# Shaping a nanobody interface on a receiver domain protein

The target is a cyclic-phosphate processing Receiver domain-containing protein, or possibly one domain of it, and the binder is a 123-residue nanobody.

Target sequence: MINVYLDDIRPCPRGFVAARSAEECLLLLTECEVDILSLDYELGFGQPNGLAVVHGLIAANKYPKRIFVHSSSMLGRANMVRDLRAANPAGVEVHDGPMPPSVLREAAEERRDA

Starting design: EVQLLESGGGEVQPGGSLRLSCAASGFTISSSWMSWYRQAPGKQREWVSTISDNGSTLYAESVKGRFTISRDNAKNTLYLQMSSLRAEDTAVYYCAKLASGGSIFDASGQAYWGQGTLVTVKP

Predicted starting complex, target first:
């Protein structure tokens, strides 16, 4: 399994592969098995935001095991979490906030050579 | 010392096929995310295809269905099988190793590059 970090500008944590747009993120989610997904909302001027990823997950009914939302946009974060929780995918953790240090350490230890 | 060495480029007619190779040394290719990029004259280097450390494959829309990425772990070698080649596929092709925390879709996310191999598809 892989870990995906969706953010247009922030550095990607160790143990994650970066996606810089909703389209890139959805391609990874479609083609790979994903453990941890951390979502931003704002992905650049004129670009689809992180809610597009949430809606793509729901439409495909294929989810990562754990979802975090690290956006500083209160409204964007609330909308993404609301829609994910309304979909209520079985066996999927949905977290309203960024990854805690323990999760970041876990992911970093999984990919020593990345 | 990480080194990547591409080969297999050449001239081909439209609709033709080529296989590119990238011999890797200084690391184990099967433990890494490996990509092919290409750069056409006057354009920026663009992502073509990636194989993940667990063998998942990804393709740019412009090449999906025509190109196949693969690897031979015993030879520590990455491959790109190109078929149904078009004039717009003319470019220098590079293999690349993902940097820790990089994006496979951005040239700036790669830690190491090969020297490139030229593919020319005649008009």
């Amino acid at each position: 399994m892989i870990n995906v970090y969706l953010d247009d500008i922030r550095p990607c944590p160790r143990g994650f592969v970066a996606a810089r747009s909703a389209e890139e993120c959805l391609l990874l989610l479609t083609e790979c098995e994903v453990d941890i997904l951390s979502l931003d909302y704002e992905l650049g001027f004129g670009q689809p935001n992180g809610l597009a990823v949430v809606h793509g997950l729901i439409a495909a009914n294929k989810y990562p095991k754990r979802i975090f939302v690290h956006s500083s946009s209160m409204l964007g974060r609330a909308n993404m979490v609301r829609d994910l929780r309304a979909a209520n995918p079985a066996g999927v953790e949905v977290h309203d906030g960024p990854m805690p240090p323990s999760v970041l350490r876990e992911a970093a230890e999984e990919r020593r050579d990345a | 010392e990480v080194q990547l060495l591409e080969s297999g480029g050449g001239e081909v007619q439209p609709g033709g096929s080529l296989r590119l190779s990238c011999a890797a040394s200084g690391f184990t290719i099967s433990s890494s995310w490996m990509s092919w990029y290409r750069q056409a004259p006057g354009k920026q280097r663009e992502w073509v295809s990636t194989i993940s450390d667990n063998g998942s494959t990804l393709y740019a829309e412009s090449v999906k269905g025509r190109f196949t990425i693969s690897r031979d772990n015993a030879k520590n070698t990455l491959y790109l099988q190109m078929s149904s080649l078009r004039a717009e596929d003319t470019a220098v092709y590079y293999c690349a190793k993902l940097a820790s925390g990089g994006s496979i879709f951005d040239a700036s996310g790669q830690a190491y590059w090969g020297q490139g191999t030229l593919v020319t598809v005649k008009p």

Every structure and outcome here comes from computation, and none reflects a measured affinity. Numbering is sequential along each chain, and residues belong to the binder unless marked as the target's.

The starting design sits across a helix and neighbouring strands. W33 in CDR1 rests on target I2, V17 and L28. S56 and L58 in CDR2 together cover target L27, L28, E31 and C32, while framework W47 meets target L27 and K64 forms a salt bridge with target E31. In CDR3, G102 and S103 hydrogen-bond to the backbone of target A18, F105 lies against the helix, and D106 sits near the like-charged target E24.

Each round alters the working design, the best one so far.

## Round 1: L98Y and G102Y

Tyrosines replace L98, which grazes target V17, R111 and A114, and G102, whose backbone pairs with target A18. The predicted outcome for target engagement is a large loss, and the starting design stays. The variant has no reliable pose; two added rings may crowd CDR3.

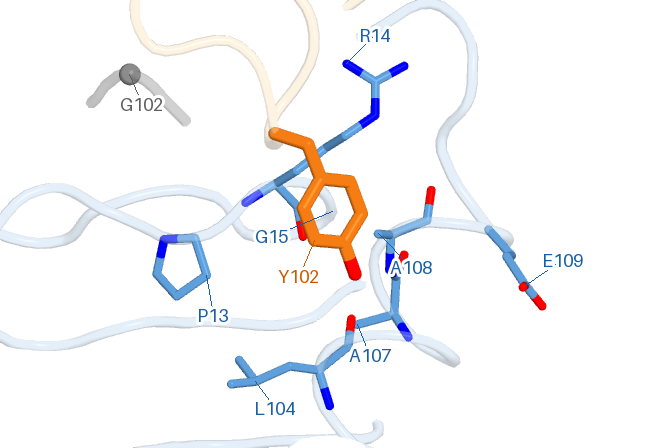
G102Y overlaid on the earlier pose, with the old residue gray, the new one orange and target residues, including P13, R14 and G15, blue. Each close-up shows one of several predicted models, with close polar atoms joined by dashes; a bond that most other predictions lack is treated as absent in the text.

## Round 2: L98Q and G102L

The same positions, beside target V17 and A18, receive glutamine and leucine. Introducing the pair lowers predicted affinity, so neither is kept. The binder again cannot be placed with confidence. Glycine permits backbone shapes that leucine resists, but the polar Q98 could also be responsible.

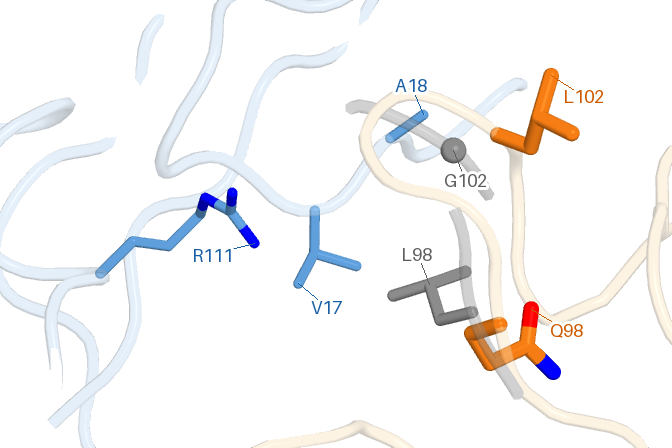
G102L and L98Q with target V17, A18 and R111.

## Round 3: W33Y and T57V

W33, lying on target I2, V17 and L28, becomes tyrosine, and T57, brushing target E31, becomes valine. One would expect this variant to bind far more weakly than the working design, which stands. No dependable pose emerges, though tyrosine's smaller, more polar ring plausibly covers the hydrophobic patch less well.

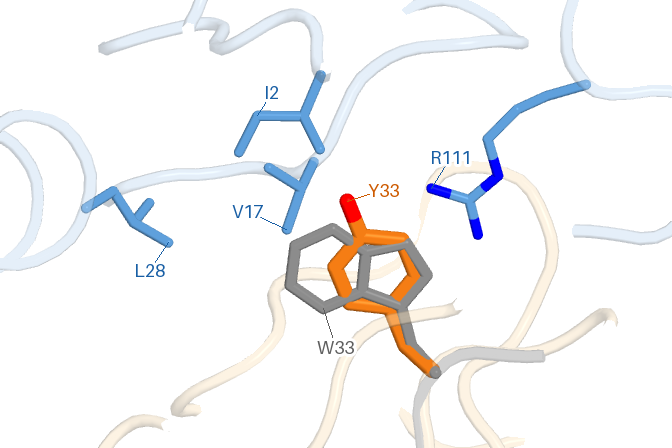
W33Y overlaid on the earlier pose, with target I2, V17, L28 and R111.

## Round 4: W33I and S56V

The binder is altered by W33I, over the same patch, and S56V, where serine meets target C32. Its predicted grip is thereby loosened, and both substitutions are dropped. The pose is uncertain, but isoleucine may lack the reach of tryptophan's broad indole ring.

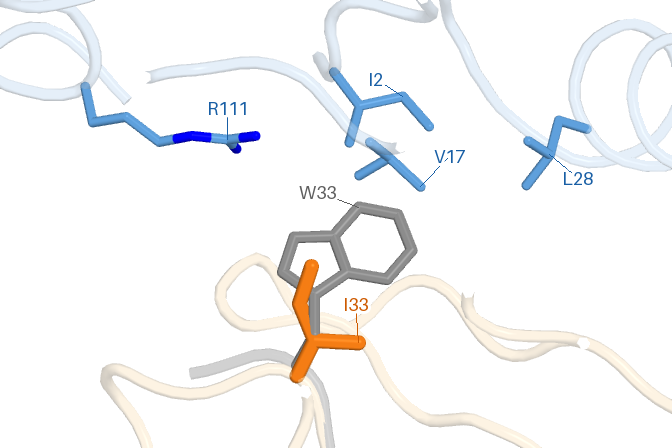
W33I with target I2, V17, L28 and R111.

## Round 5: D53N and F105W

D53, just reaching target R111, becomes asparagine, and F105, against target E24, L27 and L28, becomes tryptophan. With both in place, the binder is predicted to outbind the working design by a wide margin, and replaces it.

W105 covers the same helical residues, while N53 lightly touches target I2 and R111. A larger ring or the removal of a charge could help, but the nearly unchanged contacts do not settle the cause.

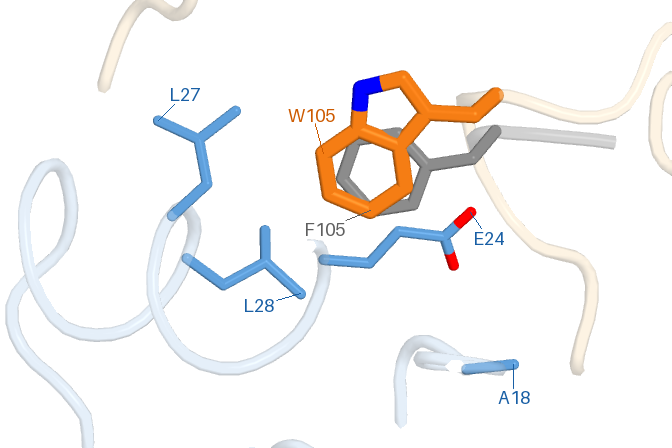
F105W with target A18, E24, L27 and L28.

## Round 6: N54E and W105F

N54, skimming target M1 and I2, becomes glutamate, and W105 on the target helix reverts to phenylalanine. The computed outcome for engagement is an improvement, and both are carried forward.

E54 lies against target M1 and hydrogen-bonds to its backbone, while F105 keeps the helical contacts. The new attachment at the target's N-terminus is a plausible, though not isolated, cause. Tryptophan at 105 appears dispensable.

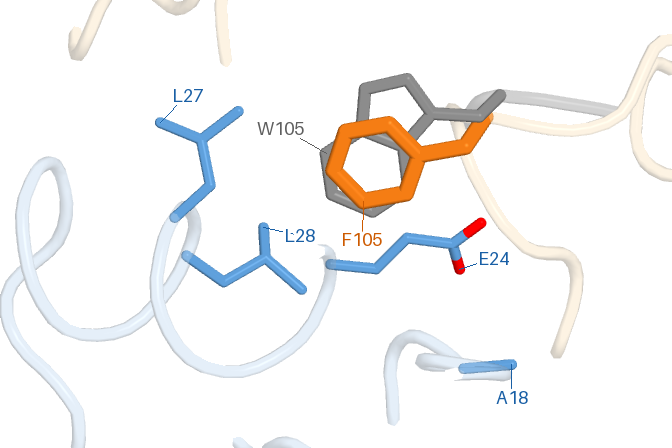
W105F with target A18, E24, L27 and L28.

## Round 7: L58I and G102A

L58, resting on target L27, L28 and E31, becomes isoleucine, and G102, paired with target A18, becomes alanine. Introducing them sharply lowers predicted affinity, and the working design stands.

I58 meets target L27, E31 and C32 but misses L28. A102 retains the backbone bond, S103 gains a hydrogen bond to target E24, and D106 is no longer near that acid. Poorer hydrophobic fit or strain at 102 may outweigh these apparent benefits.

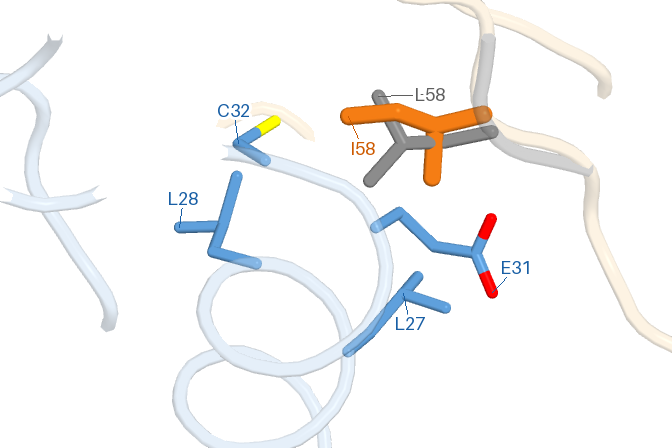
L58I with target L27, L28, E31 and C32.

## Round 8: N53S and T57H

Serine replaces N53 and histidine replaces T57, which only graze target I2 and E31, respectively. One would expect this variant to bind more tightly, and it becomes the working design. S53 has no persistent target contact and H57 only brushes target E31, so the contacts leave the gain unexplained.

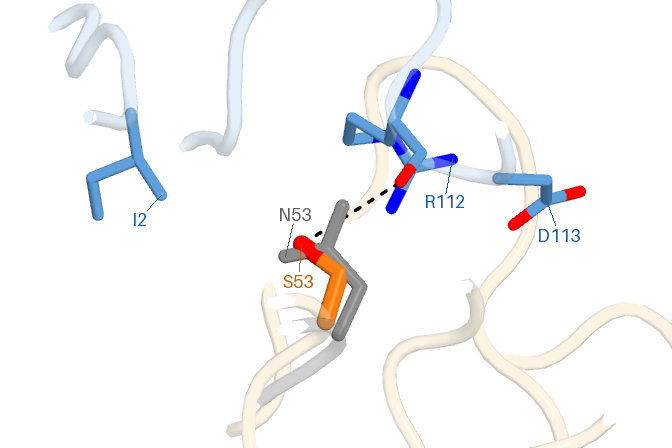
N53S with target I2, R112 and D113.

## Round 9: S31A and S53R

The binder is altered by S31A, at the fringe of target R112, D113 and A114, and S53R, where serine has no steady partner. Its modelled grip is loosened, and neither is retained.

A31 grazes target A114, and R53 presses against the equally positive target R111. The hydrogen bonds from E54 and S56 to the target backbone disappear. Repulsion may disturb CDR2, although an acid at 53 was dispensable in round 5.

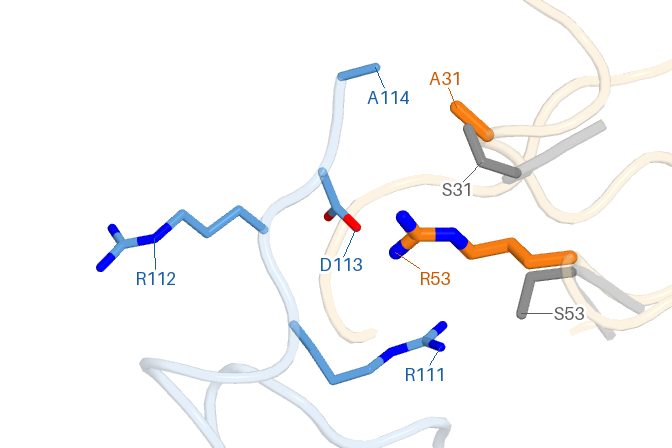
S31A and S53R with target R111, R112, D113 and A114.

## Round 10: S31V and S56N

S31, beside the target's C-terminal tail, becomes valine. S56, which touches target C32 and hydrogen-bonds to the backbone of target E31, becomes asparagine. With these in place, the binder roughly matches the working design in predicted binding and does not replace it.

N56 preserves the bond and lies against target E31 and C32, while V31 remains peripheral, which may explain the tolerance.

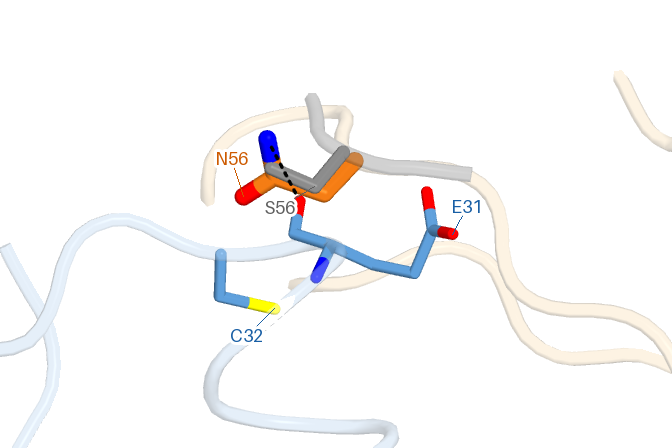
S56N with target E31 and C32.

## Round 11: S56I and A99G

Isoleucine replaces the same hydrogen-bonding S56, and glycine replaces A99, which has no lasting target contact. The predicted outcome is a large loss of engagement, and both are discarded.

I56 touches target E31 and C32, but its side chain cannot hydrogen-bond. E54 also loses target I2 and L58 loses target L28. The missing bond may matter, as may extra CDR3 flexibility from G99, which still has no steady partner.

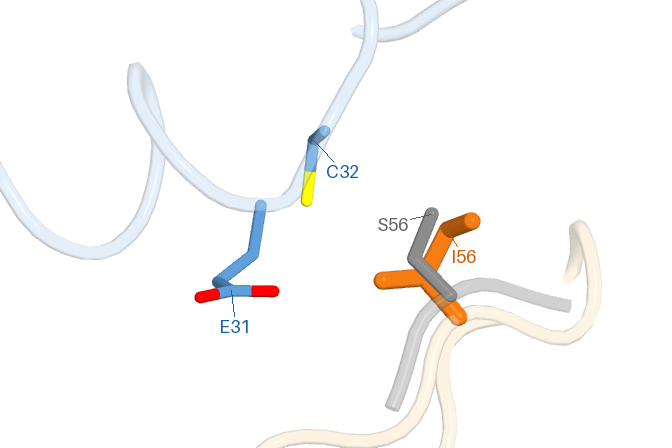
S56I with target E31 and C32.

## Round 12: W33I and S53N

W33, spanning target I2, V17 and L28, becomes isoleucine, and the unengaged S53 returns to asparagine. Introducing the pair greatly lowers computed affinity, so the working design stays.

I33 only grazes target I2 and V17, N53 brushes target M1 and I2, and E54 loses target I2. L98 and I104 settle on target V17 and G101 pairs with the backbone of target F16, without compensating. Since earlier working designs carried N53, the lost indole is the likelier cause.

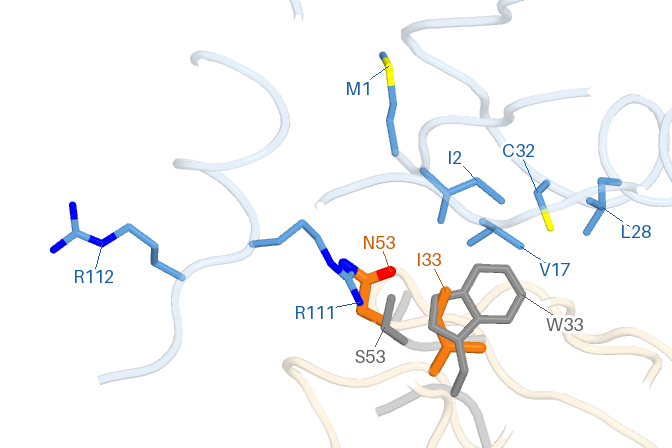
W33I and S53N with target residues including M1, I2, V17 and L28.

## Round 13: W33I and L98P

W33I, over the hydrophobic patch, is now paired with proline at L98, a light contact of target V17. One would expect far weaker binding, and the variant is set aside. It has no trustworthy pose; proline may distort the base of CDR3 on top of the loss of the indole.

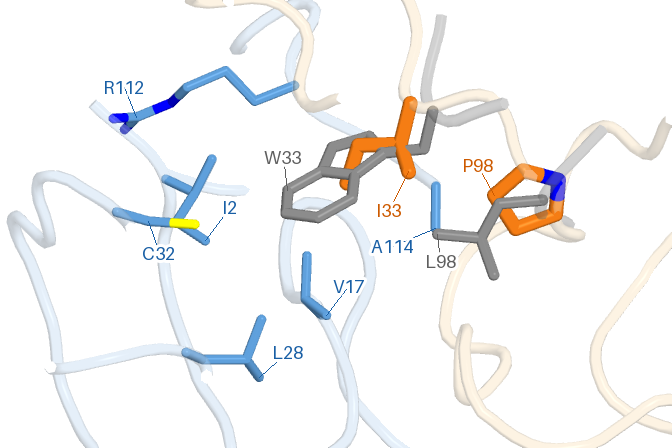
W33I and L98P with target residues including I2, V17 and L28.

## Round 14: L98D and G101S

The binder is altered by L98D, beside target V17, and G101S, where glycine skims target C12, F16 and A18. Its predicted grip is greatly loosened, and neither is kept. The pose is unresolved. A charge beside a nonpolar surface could be costly, as could restricting a glycine backbone.

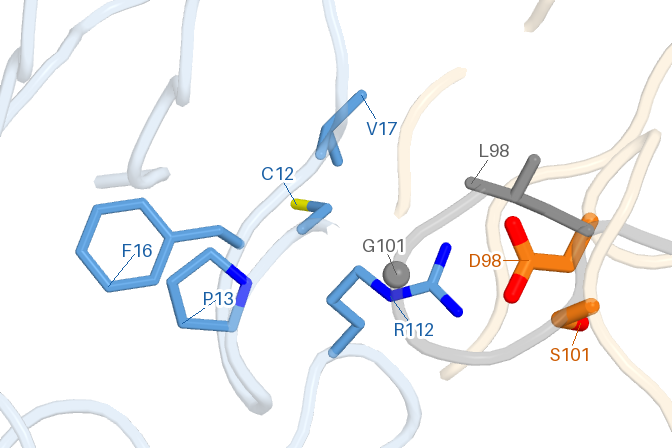
G101S and L98D overlaid on the earlier pose, near target C12, F16 and V17.

## Round 15: E54W and G101N

E54, bonded to target M1 and resting on target I2, becomes tryptophan. G101, near target F16, becomes asparagine. With both in place, the binder is predicted to fall far short of the working design, which stands. No clear pose is found; losing either the carboxylate's hydrogen bond or glycine's freedom could be responsible.

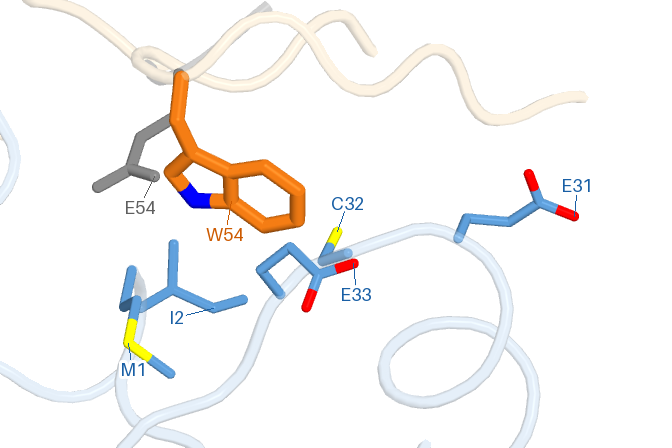
E54W overlaid on the earlier pose, near target M1, I2 and C32.

## Round 16: K97R and S100Y

K97, without a steady target contact, becomes arginine, and S100, brushing target R14, becomes tyrosine. The predicted outcome is essentially no change, and the working design is retained.

Y100 lies on target R14 and bonds to its backbone, R97 grazes target A114, and the I104 backbone bonds to target E24. However, F105 trades target L28 for E23, and S56 loses target C32. Gains and losses may cancel.

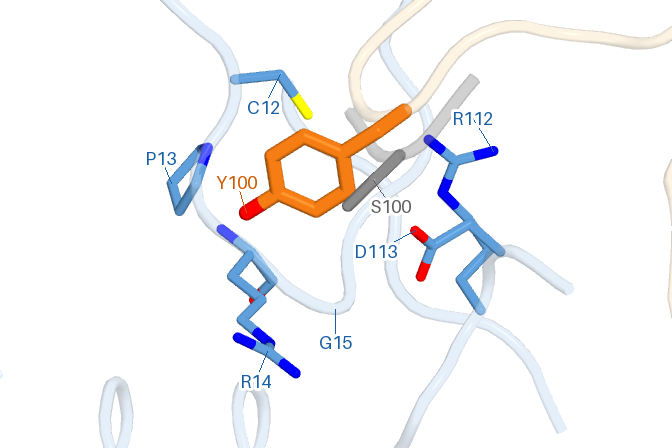
S100Y with target residues including P13, R14 and G15.

## Round 17: Y59I and S100W

Y59 and S100, in marginal contact with target L27 and R14 respectively, become isoleucine and tryptophan. Introducing them lowers predicted affinity steeply, and both are dropped.

The pose shifts: I59 has no steady contact, W100 only skims target G15 and R112, and E54 loses target I2. The indole may fit poorly, or Y59 may have supported CDR2.

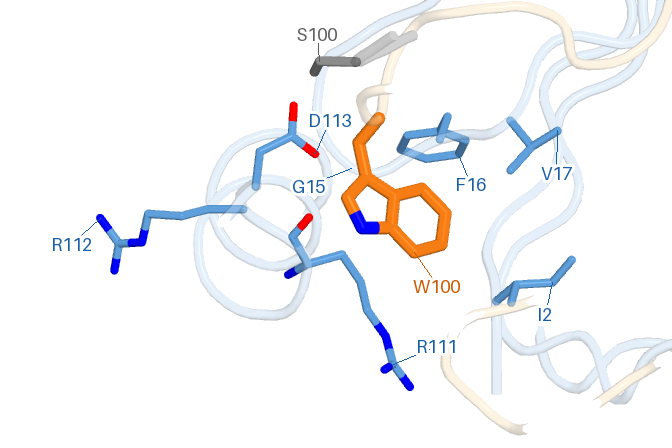
S100W with target residues including G15, F16 and R112.

## The design carrying D53S, N54E and T57H

The best design overall comes from round 8. It has a confidently modelled interface and is predicted to bind far better than the start.

Final design: EVQLLESGGGEVQPGGSLRLSCAASGFTISSSWMSWYRQAPGKQREWVSTISSEGSHLYAESVKGRFTISRDNAKNTLYLQMSSLRAEDTAVYYCAKLASGGSIFDASGQAYWGQGTLVTVKP

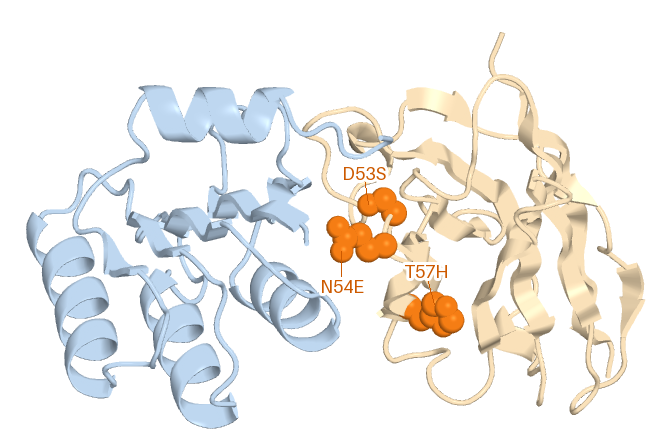
The final complex, with the target pale blue, the binder pale orange and side chains that differ from the start as orange spheres.

## What this target wants from a binder

Because substitutions came in pairs, preferences at single positions are inferences. The predictions favor broad hydrophobic cover of target I2, V17, L27 and L28, supplied by tryptophan at 33, leucine at 58, an aromatic ring at 105 and framework W47.

Around that core, they favor hydrogen bonds to the target backbone: glutamate at 54 for target M1, serine or asparagine at 56 for target E31, and glycine at 102 for target A18. A small neutral residue at 53, together with histidine at 57, also fares well.

The predictions argue against shrinking W33, putting arginine at 53 or a branched hydrophobic residue at 56, and replacing L98, G101 or G102. Extra contacts elsewhere, or moving D106 away from target E24, bring no predicted gain in variants that give up packing on target L28.